# Mutations in a minibinder designed against the protease Prp

The target is the ribosomal processing cysteine protease Prp from Entomoplasmatales.

Target sequence: MILAKIFKTNNEIISFNISGHAESNKFGEDLVCAAVTGIINGALNALDLKFGNNLELIVKKNEIVINVKENNNLIQELLEFLMIQLETISIQYPKNFKIEGMI

Starting binder, the first template: DSNVTVEVTLPKKDGKTKTYEMTAREVLEMLKNEARYMFRLMAGEEVDSEFAEFFDKDDPESFEAGFQNMSGGLMAAYADALEAEAEAENN

Predicted starting complex, target first:
């Protein structure tokens, strides 16, 4: 299962933390996890390209972290764009992917 | 609604590219349509769609790469379109 944690302050997204277990996402048997991983990696590429100096992007084997160092309205629009993509999947496939809000 | 467009170039599964001129709204709609296509494929449906040239559902690594390329390209285009709208409003 893949888990996304969203951290907000003053109604702005300041962090995304995405984690998952390799054993729970068998290769070739779970297209949902392949789609989510692709979406997240695509978002990392776009955010790094457009706002790499404003963000801290941490990529580990089973964890991806997006921290906002210097926020602006465009960054919030892109993070909300990512939330739309991920929420759509989490509603349809709650056993494969979950989103949690954090304060 | 804004009429400001940006050029969006997306890689296809065959290694070629496809180019669009899109407003921010059109980029967001294409993203939503990508999500609908994805759900139909995951449900096992045979779907004749404009998105079929970007994804190979029979190869999980290609399927993941297809979403990475499409969603990443659309997100970058969305940023460009929003920046272009802001610049147009200041002129």
């Amino acid at each position: 299962m893949i888990l996304a944690k969203i951290f907000k302050t003053n109604n702005e997204i300041i962090s995304f933390n995405i984690s998952g277990h390799a054993e729970s996402n068998k290769f070739g048997e779970d297209l949902v996890c392949a789609a989510v991983t692709g979406i997240i990696n695509g978002a990392l590429n776009a955010l790094d390209l457009k706002f790499g100096n404003n963000l801290e992007l941490i990529v580990k084997k089973n964890e991806i972290v997006i921290n906002v160092k210097e926020n602006n309205n465009l960054i919030q629009e892109l993070l909300e764009f990512l939330m739309i993509q991920l929420e759509t999947i989490s509603i349809q496939y709650p056993k494969n992917f979950k989103i949690e809000g954090m304060i | 609604d804004s009429n400001v467009t940006v050029e969006v170039t997306l890689p296809k599964k065959d290694g070629k590219t496809k180019t669009y001129e899109m407003t921010a709204r059109e980029v967001l709609e294409m993203l939503k349509n990508e999500a609908r296509y994805m759900f139909r494929l995951m449900a096992g449906e045979e779907v004749d769609s404009e998105f079929a040239e970007f994804f190979d559902k029979d190869d999980p690594e290609s399927f993941e790469a297809g979403f990475q390329n499409m969603s990443g390209g659309l997100m970058a285009a969305y940023a460009d379109a929003l920046e272009a709208e802001a610049e147009a409003e200041n002129n």

All structures here are generated by a model, and every effect on binding is predicted from those structures rather than measured.

## E64D

The first candidate shortens E64, a residue in binder helix 2 that rests against target A34 and T37. The mutation is predicted to destabilize the complex severely and is not kept. The model finds no reliable placement for this binder, so its contacts cannot be read. Aspartate has the same charge as glutamate, which suggests that lost reach is the problem.

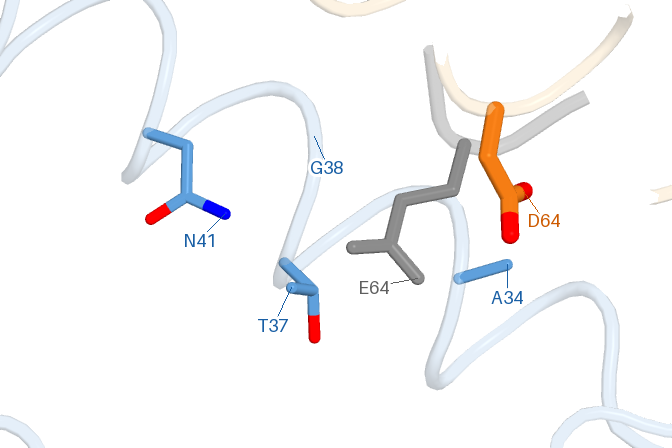
E64D, with the old side chain in gray, the new one in orange, and target A34, T37, G38 and N41 in blue. The close-ups each come from a single predicted structure, whose polar contacts are dashed; the description keeps to bonds found in a majority of the models.

## E61A

Binder E61, also in helix 2, has no lasting contact with the target. Replacing it with alanine is predicted to be neutral, and the template stays as it is. Alanine finds no steady partner either, so this side chain probably contributes little to the interface.

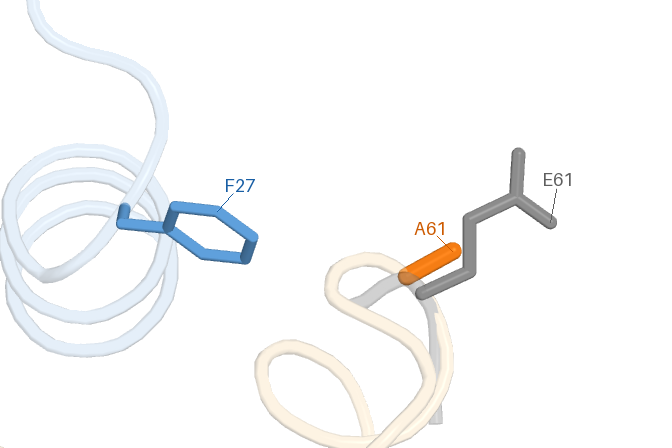
E61A, shown with target F27.

## Y78L

Leucine replaces Y78 of binder helix 2, whose ring lies against target F81. The predicted effect is negative, and tyrosine is retained. The leucine touches target L78 instead. Elsewhere, binder L31 and S71 lose their contacts with target Q85, and binder A79 parts from target K50. A smaller, branched side chain seems a poor substitute for aromatic packing here.

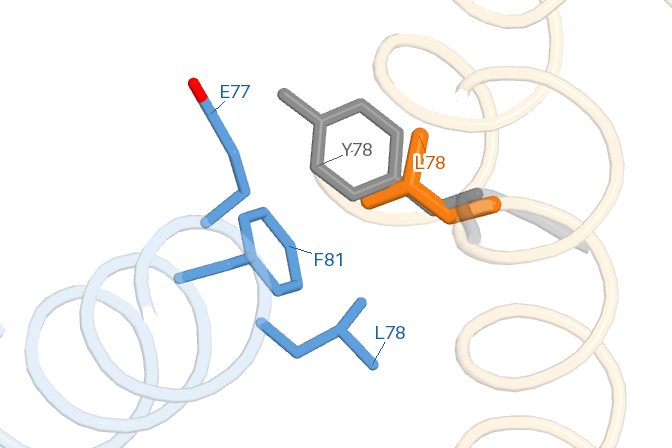
Y78L beside target E77, L78 and F81.

## A79K

In binder helix 2, A79 sits against target K50 and L78. A lysine here is expected to hurt and is not adopted. It keeps both neighbors and reaches target F51, but it also brings a positive charge close to target K50. Repulsion between the lysines likely outweighs the added packing.

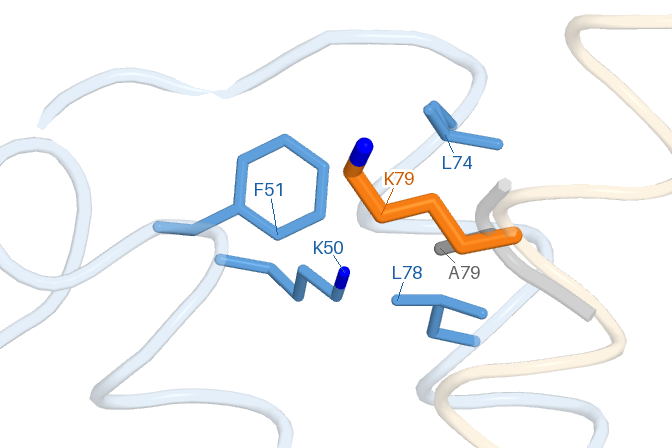
A79K among target K50, F51, L74 and L78.

## E64Q

This candidate swaps the acid of binder E64, which contacts target A34 and T37, for an amide of similar length. Predicted stability is essentially unchanged, and the template keeps glutamate. Glutamine preserves the same packing, although some contacts shift elsewhere, including loss of the hydrogen bond from binder S71 to target Q85. Together with E64D, this suggests that length matters more than charge at this position.

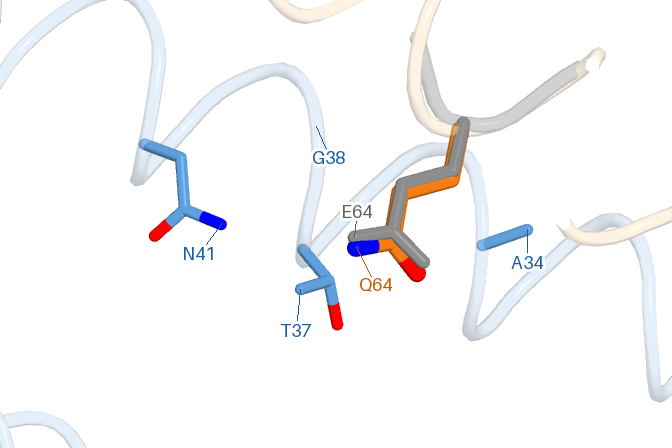
E64Q with target A34, T37, G38 and N41.

## E50D

Binder E50 lies in a loop and has no persistent partner on the target. Shortening it to aspartate is expected to neither help nor hurt, so it is left as it was. Aspartate likewise makes no steady contact, which may be why a substitution so costly at binder position 64 is harmless here.

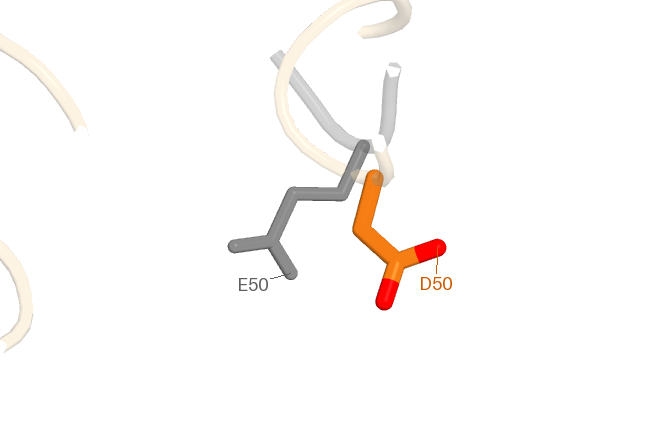
E50D, with no target residue near enough to be drawn.

## D80Y

Tyrosine takes the place of D80 in binder helix 2, which forms a salt bridge with target K50. The mutation is predicted to be strongly deleterious and is dropped. The uncharged ring only grazes the lysine, making the lost ion pair the likely cause. As with A79K, the binder's charge near target K50 appears to matter.

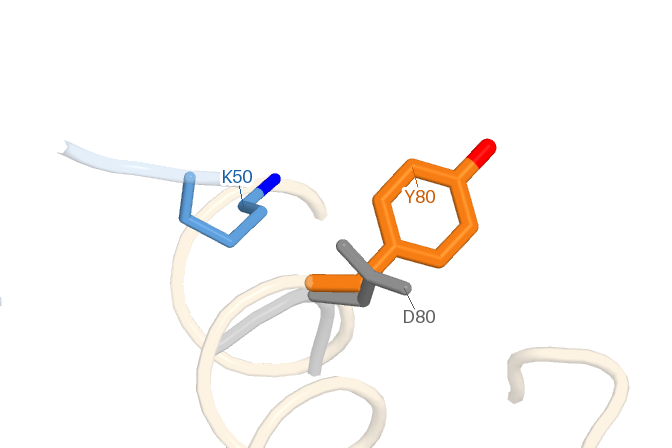
D80Y next to target K50.

## F39V

In binder helix 1, F39 presses against target T88, I89, Q92 and Y93. Mutation to valine is predicted to stabilize the complex, and this candidate becomes the template. Valine contacts target Q92, and a backbone hydrogen bond links it to target Y93. Binder V27, L31 and A35 also gain contacts with target F81, I84 and T88, respectively. Removing the bulky ring may let the helix settle closer along its length.

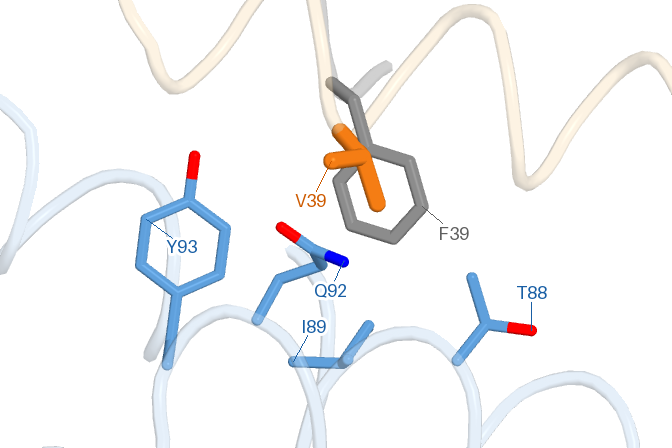
F39V with target T88, I89, Q92 and Y93.

## S71T

On the F39V template, threonine replaces S71 of binder helix 2, which touches target I39 and hydrogen-bonds to target Q85. The predicted effect is negligible, and serine stays. Threonine maintains both interactions and also reaches target A43. There seems to be room for its methyl group but little to gain from it.

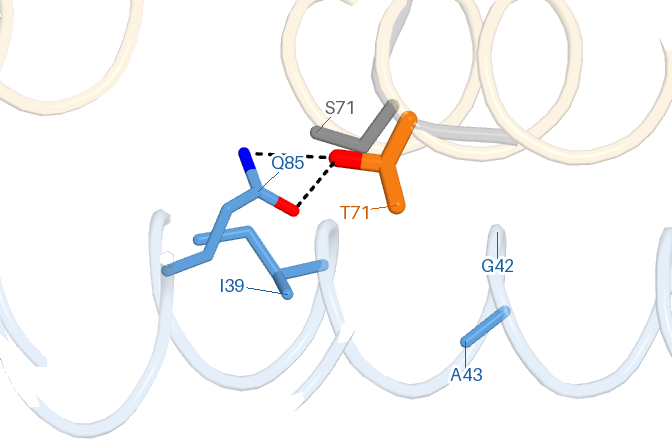
S71T near target I39, G42, A43 and Q85.

## M42E

Binder M42, in helix 1, lies against target L31, V32 and Y93. Glutamate in its place is predicted to be neutral and is not carried forward. It loses target L31, keeps the other neighbors and forms a hydrogen bond with target Y93. The polar gain may offset the nonpolar loss, or the position may simply matter little.

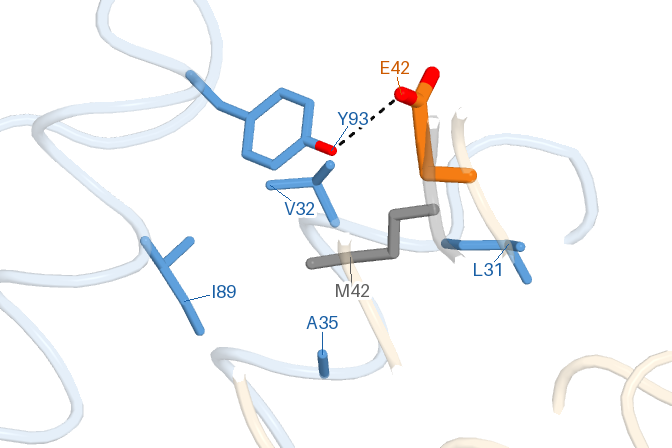
M42E with target L31, V32, A35, I89 and Y93.

## L31F

This candidate puts phenylalanine at L31 of binder helix 1, where leucine contacts target F81, I84 and Q85. The complex is predicted to be about as stable as before, so leucine remains. Phenylalanine keeps those partners, adds target L82 and gains a backbone hydrogen bond to target Q85, while binder L74 loses touch with target F81. The site apparently accommodates either hydrophobic residue.

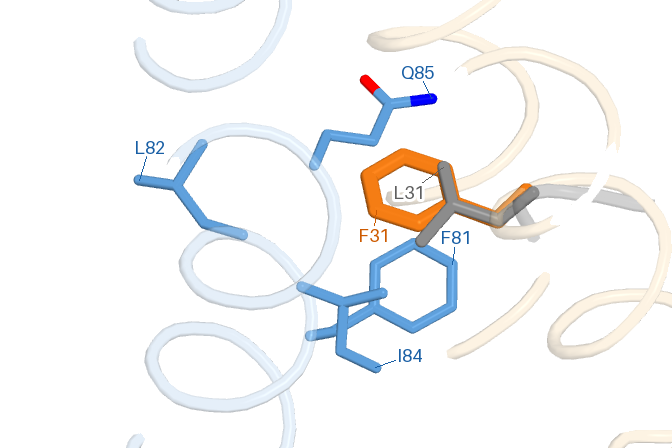
Binder L31F against target F81, L82, I84 and Q85.

## M75L

M75 of binder helix 2 extends into a hydrophobic pocket formed by target A43, A46, L47, L78, F81 and L82. Substituting leucine is predicted to destabilize the complex, and methionine is retained. Leucine no longer reaches target L47 or L82. The longer, more flexible methionine probably fills the pocket in a way that the branched chain cannot.

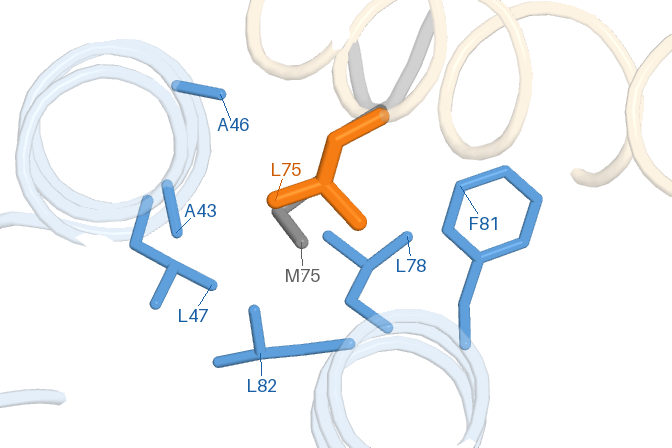
M75L surrounded by target A43, A46, L47, L78, F81 and L82.

## L82K

Lysine replaces L82 of binder helix 2, which leans on target L74 and E77. The predicted effect is positive, and the mutation joins F39V in the template. Lysine keeps only the contact with target L74. In helix 1, binder L31 and E34 gain hydrogen bonds to target Q85 and binder A35 packs against it, while some packing on target F81 and I84 is lost.

A positive charge may suit the vicinity of target E77, but no salt bridge is seen. Similar gains at target Q85 accompanied the neutral L31F, so the contacts do not fully explain this result.

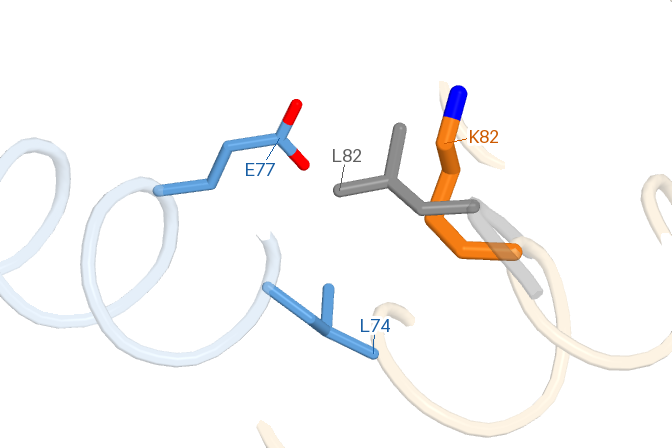
Binder L82K beside target L74 and E77.

## G72A

Binder G72, in helix 2, only brushes target G42 and A46. Changing it to alanine is expected to make little difference, and the F39V+L82K template stands. Both the alanine and binder S71 now pack against target G42, but the main-chain hydrogen bond between binder Q68 and target G38 disappears. These changes may cancel.

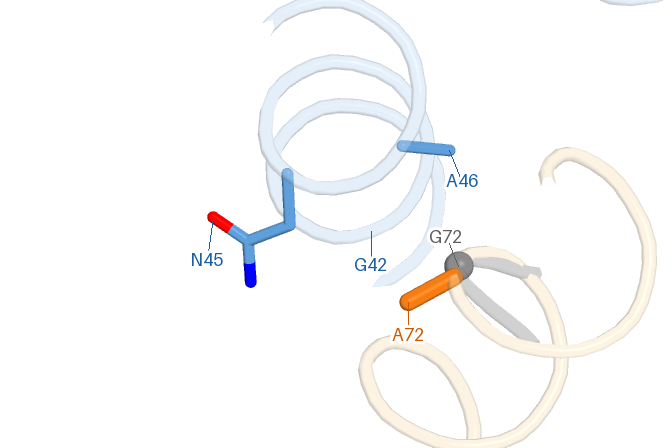
G72A facing target G42, N45 and A46.

## M42A

Here binder M42, still in contact with target L31, V32 and Y93, is trimmed to alanine. No appreciable change in stability is predicted, and the template keeps methionine. Of those partners, alanine retains only Y93. Since glutamate is tolerated too, the methionine's packing appears dispensable.

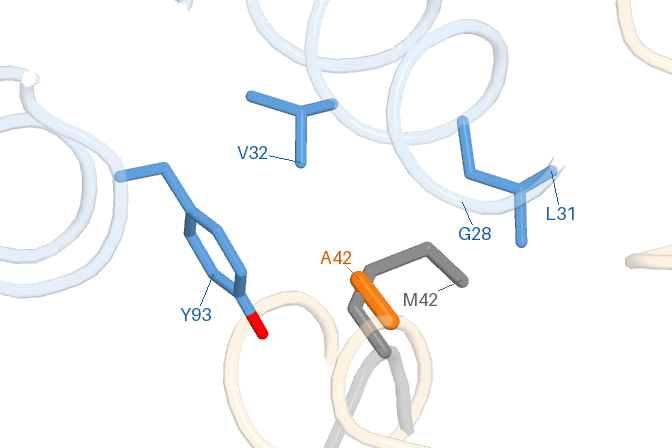
M42A with target G28, L31, V32 and Y93.

## M38F

Phenylalanine replaces M38 of binder helix 1, which touches target V32, A35 and I89. The mutation is predicted to be neutral and is not adopted. The ring additionally reaches target L31 and Y93, but binder V39 loses its packing on target I89 and Y93, along with its backbone hydrogen bond. The larger residue seems to gain contact at its neighbor's expense.

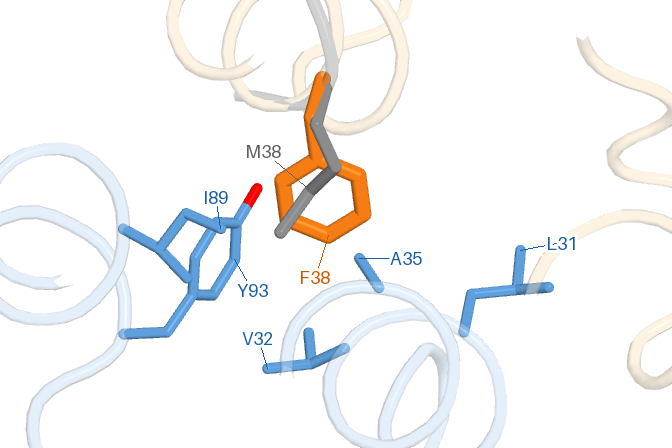
M38F among target L31, V32, A35, I89 and Y93.

## F39V+L82K

The best design overall carries F39V+L82K and is predicted to form a far more stable complex than the starting binder. Its interface is modelled with confidence.

Final sequence: DSNVTVEVTLPKKDGKTKTYEMTAREVLEMLKNEARYMVRLMAGEEVDSEFAEFFDKDDPESFEAGFQNMSGGLMAAYADAKEAEAEAENN

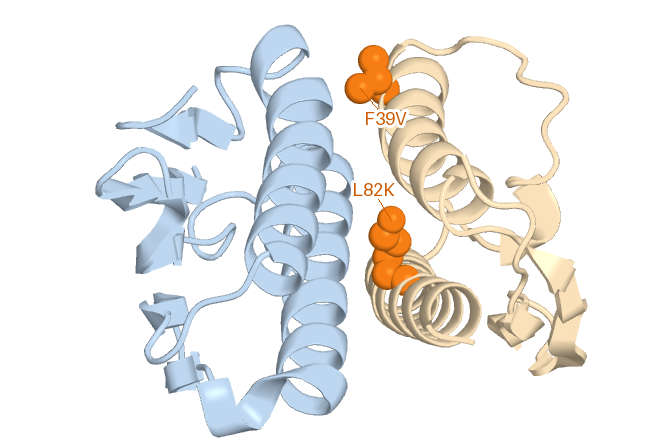
The whole final complex, with the target in pale blue, the binder in pale orange, and the side chains introduced by F39V+L82K as orange spheres.

The predictions favor a binder that lays two helices across the target's largely helical surface, with the most sensitive tested positions in helix 2. There they favor the length of glutamate or glutamine at 64, a flexible methionine at 75 for the hydrophobic pocket, an aromatic ring at 78 against target F81, and an acid at 80 to pair with target K50. Alanine is preferred to lysine at binder position 79, and lysine to leucine at 82. Binder F63, F67 and Q68 also line the interface, but their importance is untested.

In helix 1, the predictions favor compact valine over phenylalanine at 39, facing target Q92 and Y93. Binder positions 31 and 38 accept an aromatic ring, 42 accepts a small or acidic residue, and 71 and 72 in helix 2 accept an extra methyl group, all without predicted gain, so added contact alone is a poor guide. The changes to avoid, on these predictions, are shortening binder residue 64, placing leucine at 75 or 78, and either removing the acid or adding a positive charge next to target K50.